Our target is a restriction endonuclease from Bacillaceae, or possibly one domain of it: MDIVRESRLKRSDINDIDEMSGNKFEEYLLVLLKGRGYKVKLTPKTGDYGADLILLTNNKKIVVQAKRYKKNVGVRAVQEIVSAQKYYKADECWVITNSFFTNQAIKLASSNHVRLINRSELIDWMIKYNKSA

We start from this 81-residue minibinder: NEEEEYMRKSKIIAEKLQELEDLMEELAKKGKLSKERFNEIFNIVIEQSKALKNEKNIKIVLKLQDKQISTADDFMKELKQ

Folding the sequences together gives this model.
């Protein structure tokens, strides 16, 4: 990702997020999470196993699924990232969305120790990131 | 190999859990399933889905879908056998 493209992504707001393709949302999250102190890799589109990003911080590996949705994110995304955590031998697994989660997804995530980042928390991350720019 | 089989089964379970969630939400919207009963059924299914390691759990999820269960009592009966 070049410097000009990264700078443009940093200035995105939640309305821009809602109009992004899934691939652009993943690239935006890469920029945002790097700004939060993680080493971030996008997973390959071929041969991936249910994770879109891999984060490294200190001695922890975190697998992340990114969901740019108009409707609530359901149980499928949670179950997929649980499986990806085992495949990648990650210490944590997260689902991040510009939307919200169903109650069932929240319950499944709690039961399987999946961190859920919904629209409200994503907006808080974006505000903090933009203020530090 | 075992990792590929695990991931294949995991994908099927994830798809079937979503189909189940969609079905239960539709029944609740039609007034055929109370929120309390919805939560009870789903908590049981969540506990069964934690173990991606064996085919029995996958078959239970698929069996619920194939039966086209229309009432909460039929649903609970199928889960308990």
């Amino acid at each position: 990702m070049d410097i000009v493209r990264e700078s443009r992504l940093k200035r995105s707001d939640i309305n821009d997020i809602d109009e992004m393709s899934g691939n652009k949302f993943e690239e935006y999250l890469l920029v945002l999470l790097k700004g939060r102190g993680y080493k971030v890799k996008l997973t390959p589109k071929t041969g991936d196993y249910g994770a879109d990003l891999i984060l490294l911080t200190n001695n922890k590996k975190i697998v992340v699924q990114a969901k740019r949705y108009k409707k609530n994110v359901g149980v499928r995304a949670v179950q997929e990232i649980v499986s990806a955590q085992k495949y990648y031998k990650a210490d944590e697994c997260w689902v991040i969305t510009n939307s919200f989660f169903t109650n069932q997804a929240i319950k499944l995530a709690s039961s399987n120790h999946v961190r859920l980042i919904n629209r409200s928390e994503l907006i808080d991350w974006m505000i903090k990131y933009n203020k530090s720019a | 190999n075992e990792e590929e089989e695990y991931m294949r089964k995991s994908k099927i379970i994830a798809e079937k859990l979503q189909e189940l969630e969609d079905l239960m939400e539709e029944l609740a919207k039609k007034g055929k399933l109370s929120k309390e009963r919805f939560n009870e059924i789903f908590n049981i299914v969540i506990e069964q889905s934690k173990a991606l390691k064996n085919e029995k759990n996958i078959k239970i999820v698929l069996k619920l879908q194939d039966k086209q269960i229309s009432t909460a009592d039929d649903f609970m009966k199928e889960l308990k056998q």

The binder rests on its first two helices. Helix 1 runs along the target's R76, Q79, S83 and Y87, while helix 2 lies against the target's Q104, K107, L108 and S111. Every structure and outcome I describe comes from computational prediction, and real binding may differ.

## Candidate 1

We begin with F42M, replacing a binder ring that packs against the target's V75 and Q104. The predicted verdict is reduced binding. No reliable pose emerges, perhaps because flexible methionine cannot reproduce that broad, rigid surface.

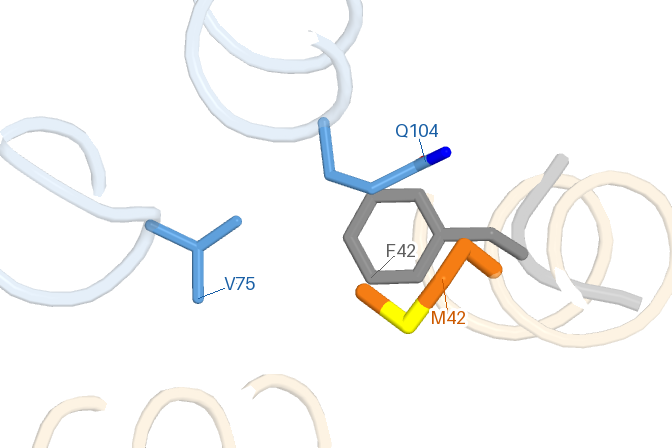
F42M beside V75 and Q104, with the old side chain gray, the new one orange and target residues blue. The close-ups each come from a single predicted structure, whose polar contacts are dashed; the text counts only contacts that most of the models share.

## Candidate 2

Next comes E15K/L52I. The binder's E15 forms a salt bridge with the target's R76, while L52 has no steady contact. The way I see it, the pair is a predicted gain, and it becomes the running best.

K15 packs against R76, and I52 grazes the target's Q79 and S83. The binder's S49 gains hydrogen bonds to the target's Q79 and N112, though I13 and I46 each lose a packing contact. Those bonds may explain the gain, but neither substitution can claim it alone.

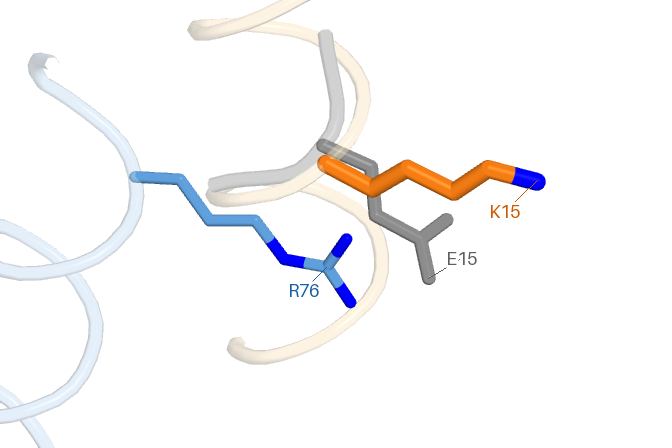
E15K beside the target's R76.

## Candidate 3

N43E alters a binder residue that just brushes the target's K107. Predicted affinity goes down. Despite its complementary charge, glutamate still only brushes K107. Elsewhere, binder I46 regains target L108 and binder K15 loses target R76, leaving no clear explanation.

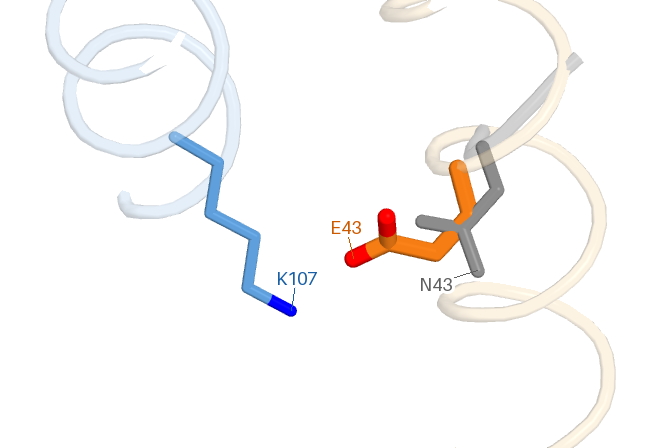
N43E beside the target's K107.

## Candidate 4

E55Q changes a binder loop residue that packs against the target's K86. As a variant of the running best, it is a weaker predicted binder. Glutamine makes no lasting contact, and binder K11 loses its hydrogen bond to the backbone of target D48. The negative charge probably helps hold this loop near K86.

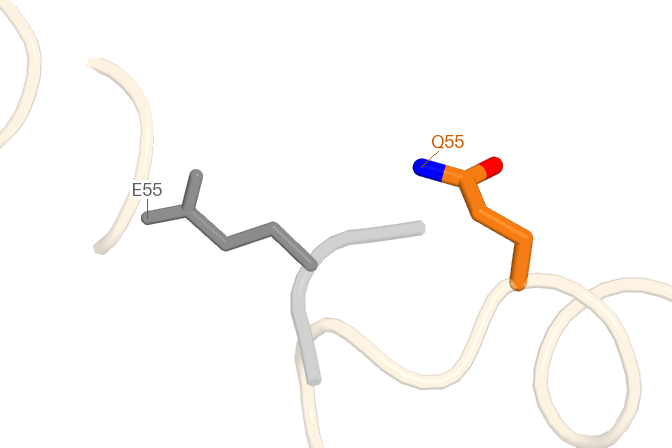
E55Q, with no target residue near enough to draw.

## Candidate 5

The binder's K53 hydrogen-bonds to the target's N112 and has a backbone hydrogen bond with its K86. The verdict on K53N is sharply reduced predicted binding. There is no dependable pose, and I suspect asparagine lacks the reach.

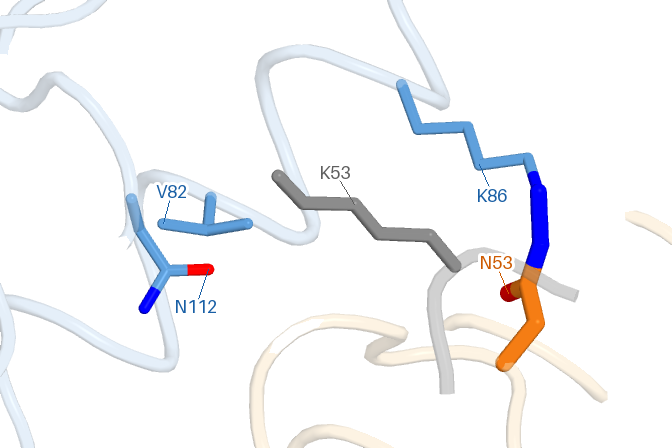
K53N beside the target's V82, K86 and N112.

## Candidate 6

L17I reshapes a binder leucine packed against the target's V75 and Q79. I read this as a large predicted loss. The complex finds no convincing arrangement. Isoleucine is similarly hydrophobic, so its branching close to the backbone is the likely problem.

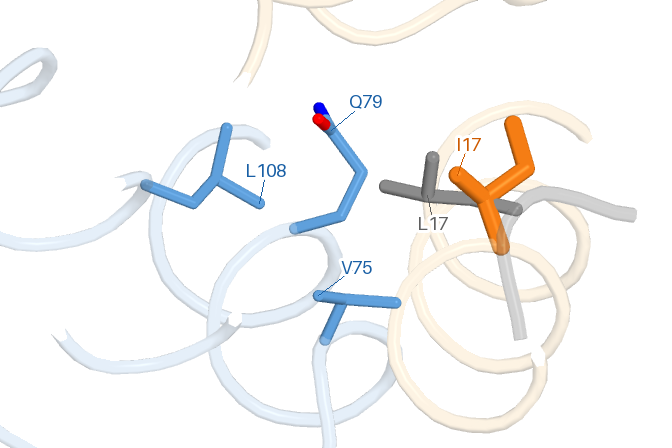
L17I beside the target's V75, Q79 and L108.

## Candidate 7

Now consider E21L/N39W. The binder's E21 packs against and hydrogen-bonds to the target's V75 backbone, T102 and Q104, while N39 skims the target's K107. Computed affinity falls steeply, with no trustworthy pose. Leucine cannot make glutamate's side-chain hydrogen bonds, and tryptophan adds bulk, so either could be responsible.

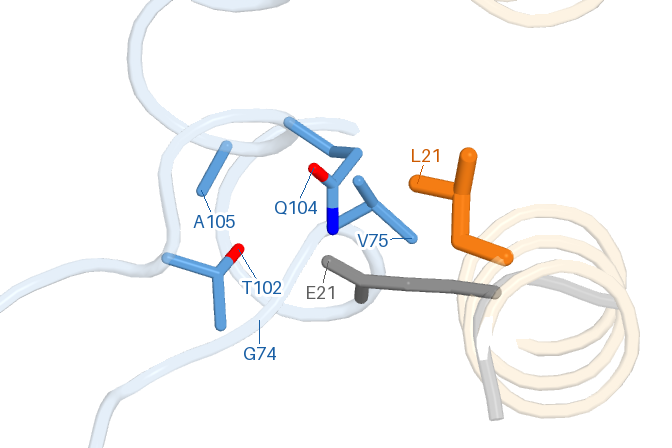
E21L beside the target's G74, V75, T102, Q104 and A105.

## Candidate 8

E4L replaces a binder glutamate in slight contact with the target's Y49. This variant is predicted to bind much more weakly than the running best. Leucine keeps that slight contact, while binder K15 loses target R76 and binder S49 loses its bond to target Q79. Nothing local explains so large a drop.

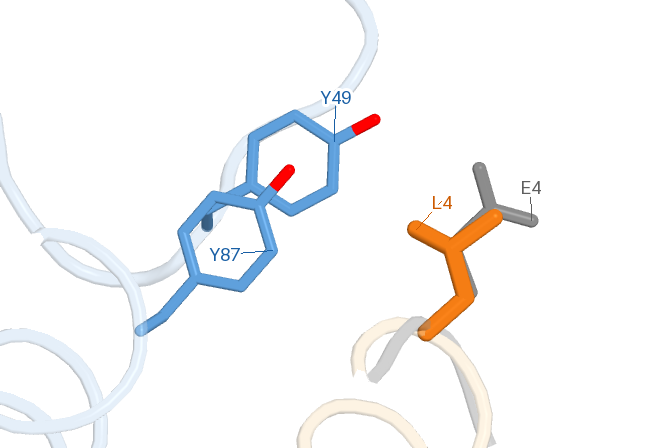
E4L beside the target's Y49 and Y87.

## Candidate 9

K53S returns to the binder lysine bonded to the target's K86 and N112. The predicted verdict is reduced binding. Serine holds no steady contact, and binder S49 loses both its hydrogen bonds to the target, although I46 regains target L108. As with asparagine, the side chain seems too short.

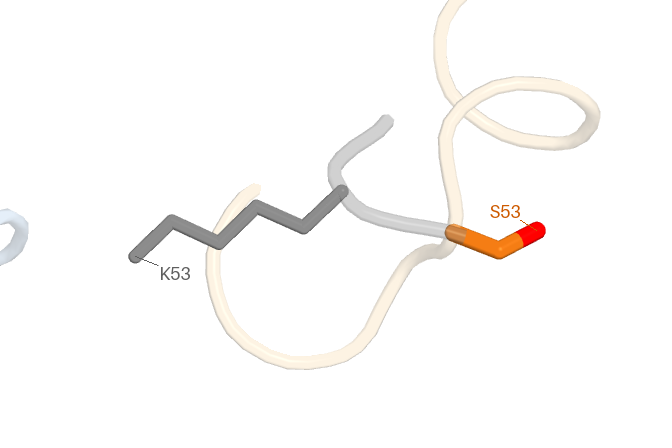
K53S, with no target residue near enough to draw.

## Candidate 10

N39D puts a charge on the binder residue skimming the target's K107. To my eye this is a predicted gain, and we carry it forward. The contact stays slight, but aspartate may attract the lysine without adding bulk. N43E gave no such benefit, so placement apparently matters.

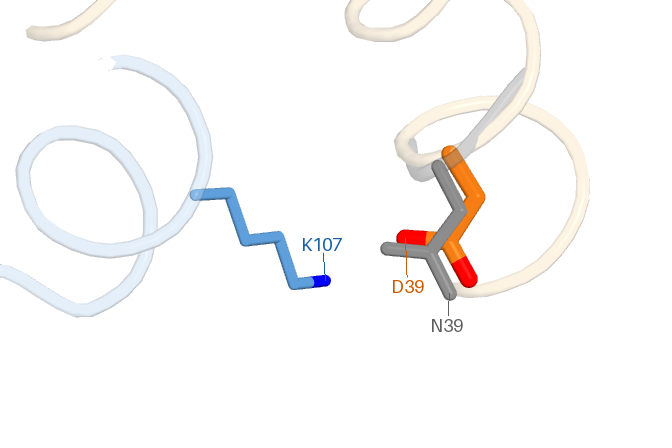
N39D beside the target's K107.

## Candidate 11

I46L changes a binder residue lightly touching the target's L108 and S111. Predicted affinity goes up, giving a new running best.

Leucine packs against the target's K107, L108 and S111, probably because its branch sits farther out. Binder Y6 gains a hydrogen bond to the backbone of target S83, and binder I13 and Q18 gain packing on target Q79 and V75, respectively. Binder E4 loses target Y49, and M7 loses S83.

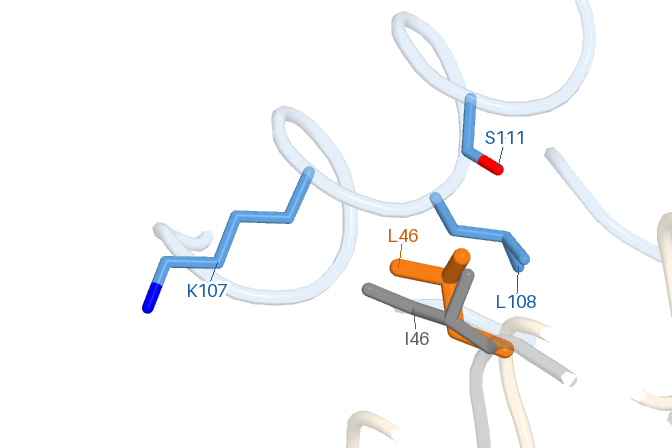
I46L beside the target's K107, L108 and S111.

## Candidate 12

M7A trims a binder methionine lying against the target's Y49 and Y87. Against the running best, it is a far weaker predicted binder. Alanine keeps only Y49, and the binder's Y6, Q18 and L46 each lose a contact, though I52 gains one. Spanning both tyrosines likely takes a long side chain.

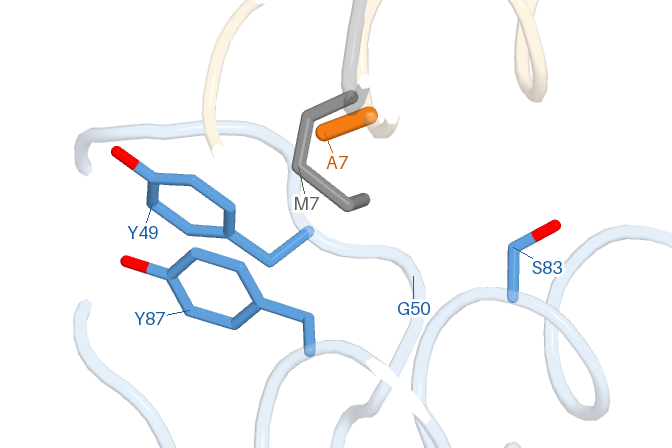
M7A beside the target's Y49, G50, S83 and Y87.

## Candidate 13

V61E changes a valine on binder helix 3 that packs against the target's K86. The verdict is greatly reduced predicted binding. Glutamate makes no stable contact, and the binder's Y6, Q18 and L46 again lose contacts, though M7 regains one. This position probably suits nonpolar packing better than charge pairing.

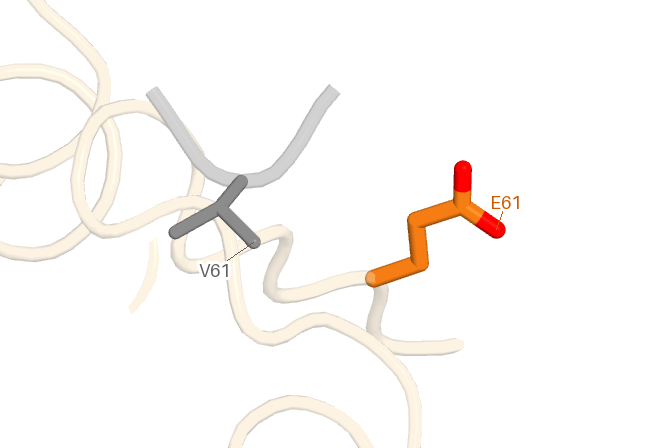
V61E, with no target residue near enough to draw.

## Candidate 14

I13S replaces a binder isoleucine resting on the target's Q79. As I see it, this is a heavy predicted loss. No credible pose remains, plausibly because small, polar serine removes packing against Q79 and within the binder.

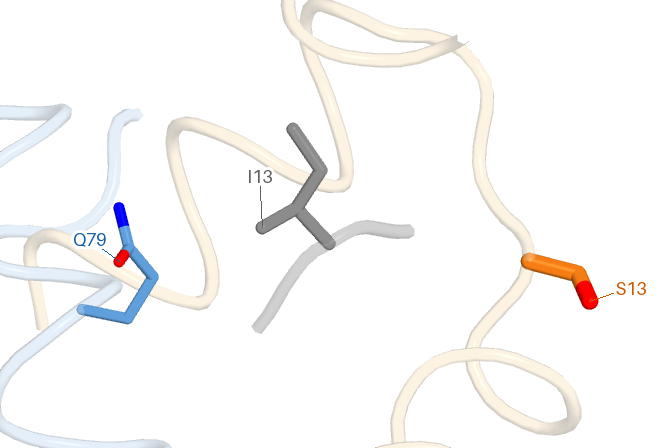
I13S beside the target's Q79.

## Candidate 15

A14Q/S49Y enlarges two binder residues. A14 packs against the target's R76 and Q79, and S49 hydrogen-bonds to that same Q79. Modelled affinity drops sharply, with no settled pose. Crowding around Q79 seems likely, but we cannot separate the two substitutions.

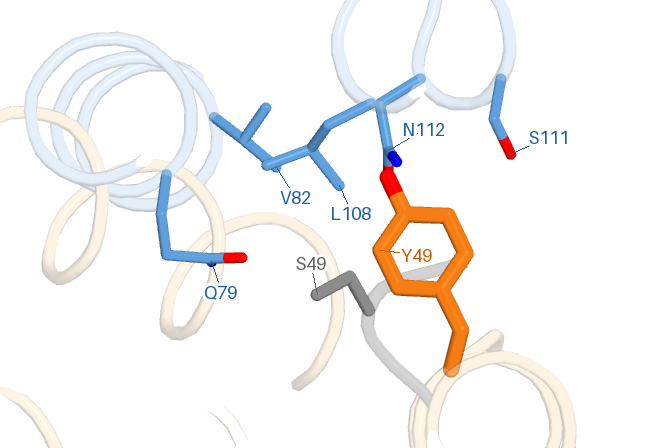
S49Y beside the target's Q79, V82, L108, S111 and N112.

## Candidate 16

E25D shortens a binder glutamate grazing the target's T102 and Q104. This variant is predicted to bind about as well as the running best, which we keep. Aspartate grazes only Q104, and binder A14 picks up target E80. This peripheral position presumably contributes little.

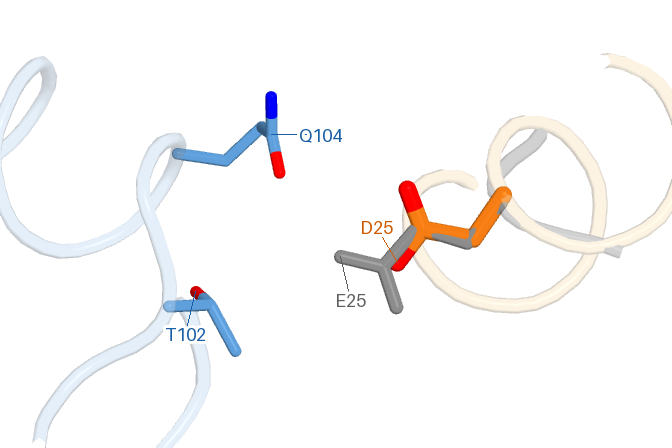
E25D beside the target's T102 and Q104.

## The resulting design

The best design overall carries E15K/N39D/I46L/L52I: NEEEEYMRKSKIIAKKLQELEDLMEELAKKGKLSKERFDEIFNIVLEQSKAIKNEKNIKIVLKLQDKQISTADDFMKELKQ

It is predicted to bind far better than the start, with a confidently modelled interface in which binder D39 now forms a salt bridge with target K107.

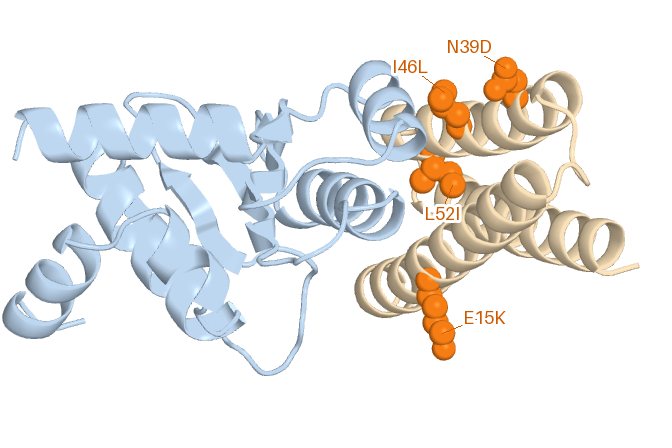
The final complex, with the target pale blue, the binder pale orange and side chains that differ from the start as orange spheres.

So what does this target want? The predictions favor well-fitted nonpolar side chains on the binder: M7 across the target's Y49 and Y87, I13 and L17 on Q79, F42 on V75 and Q104, L46 on K107, L108 and S111, and V61 on K86.

Among polar binder residues, they favor a long K53 reaching the target's N112, and acidic D39 and E55 near its K107 and K86. Binder E21 with its hydrogen bonds, and small A14 and S49 beside target Q79, look worth keeping, although these were changed only in pairs. E4 is also favored, for unclear reasons.

The predictions argue against shortening the binder's M7, I13 or K53, reshaping L17 or F42, and adding an acid simply because a target lysine is nearby.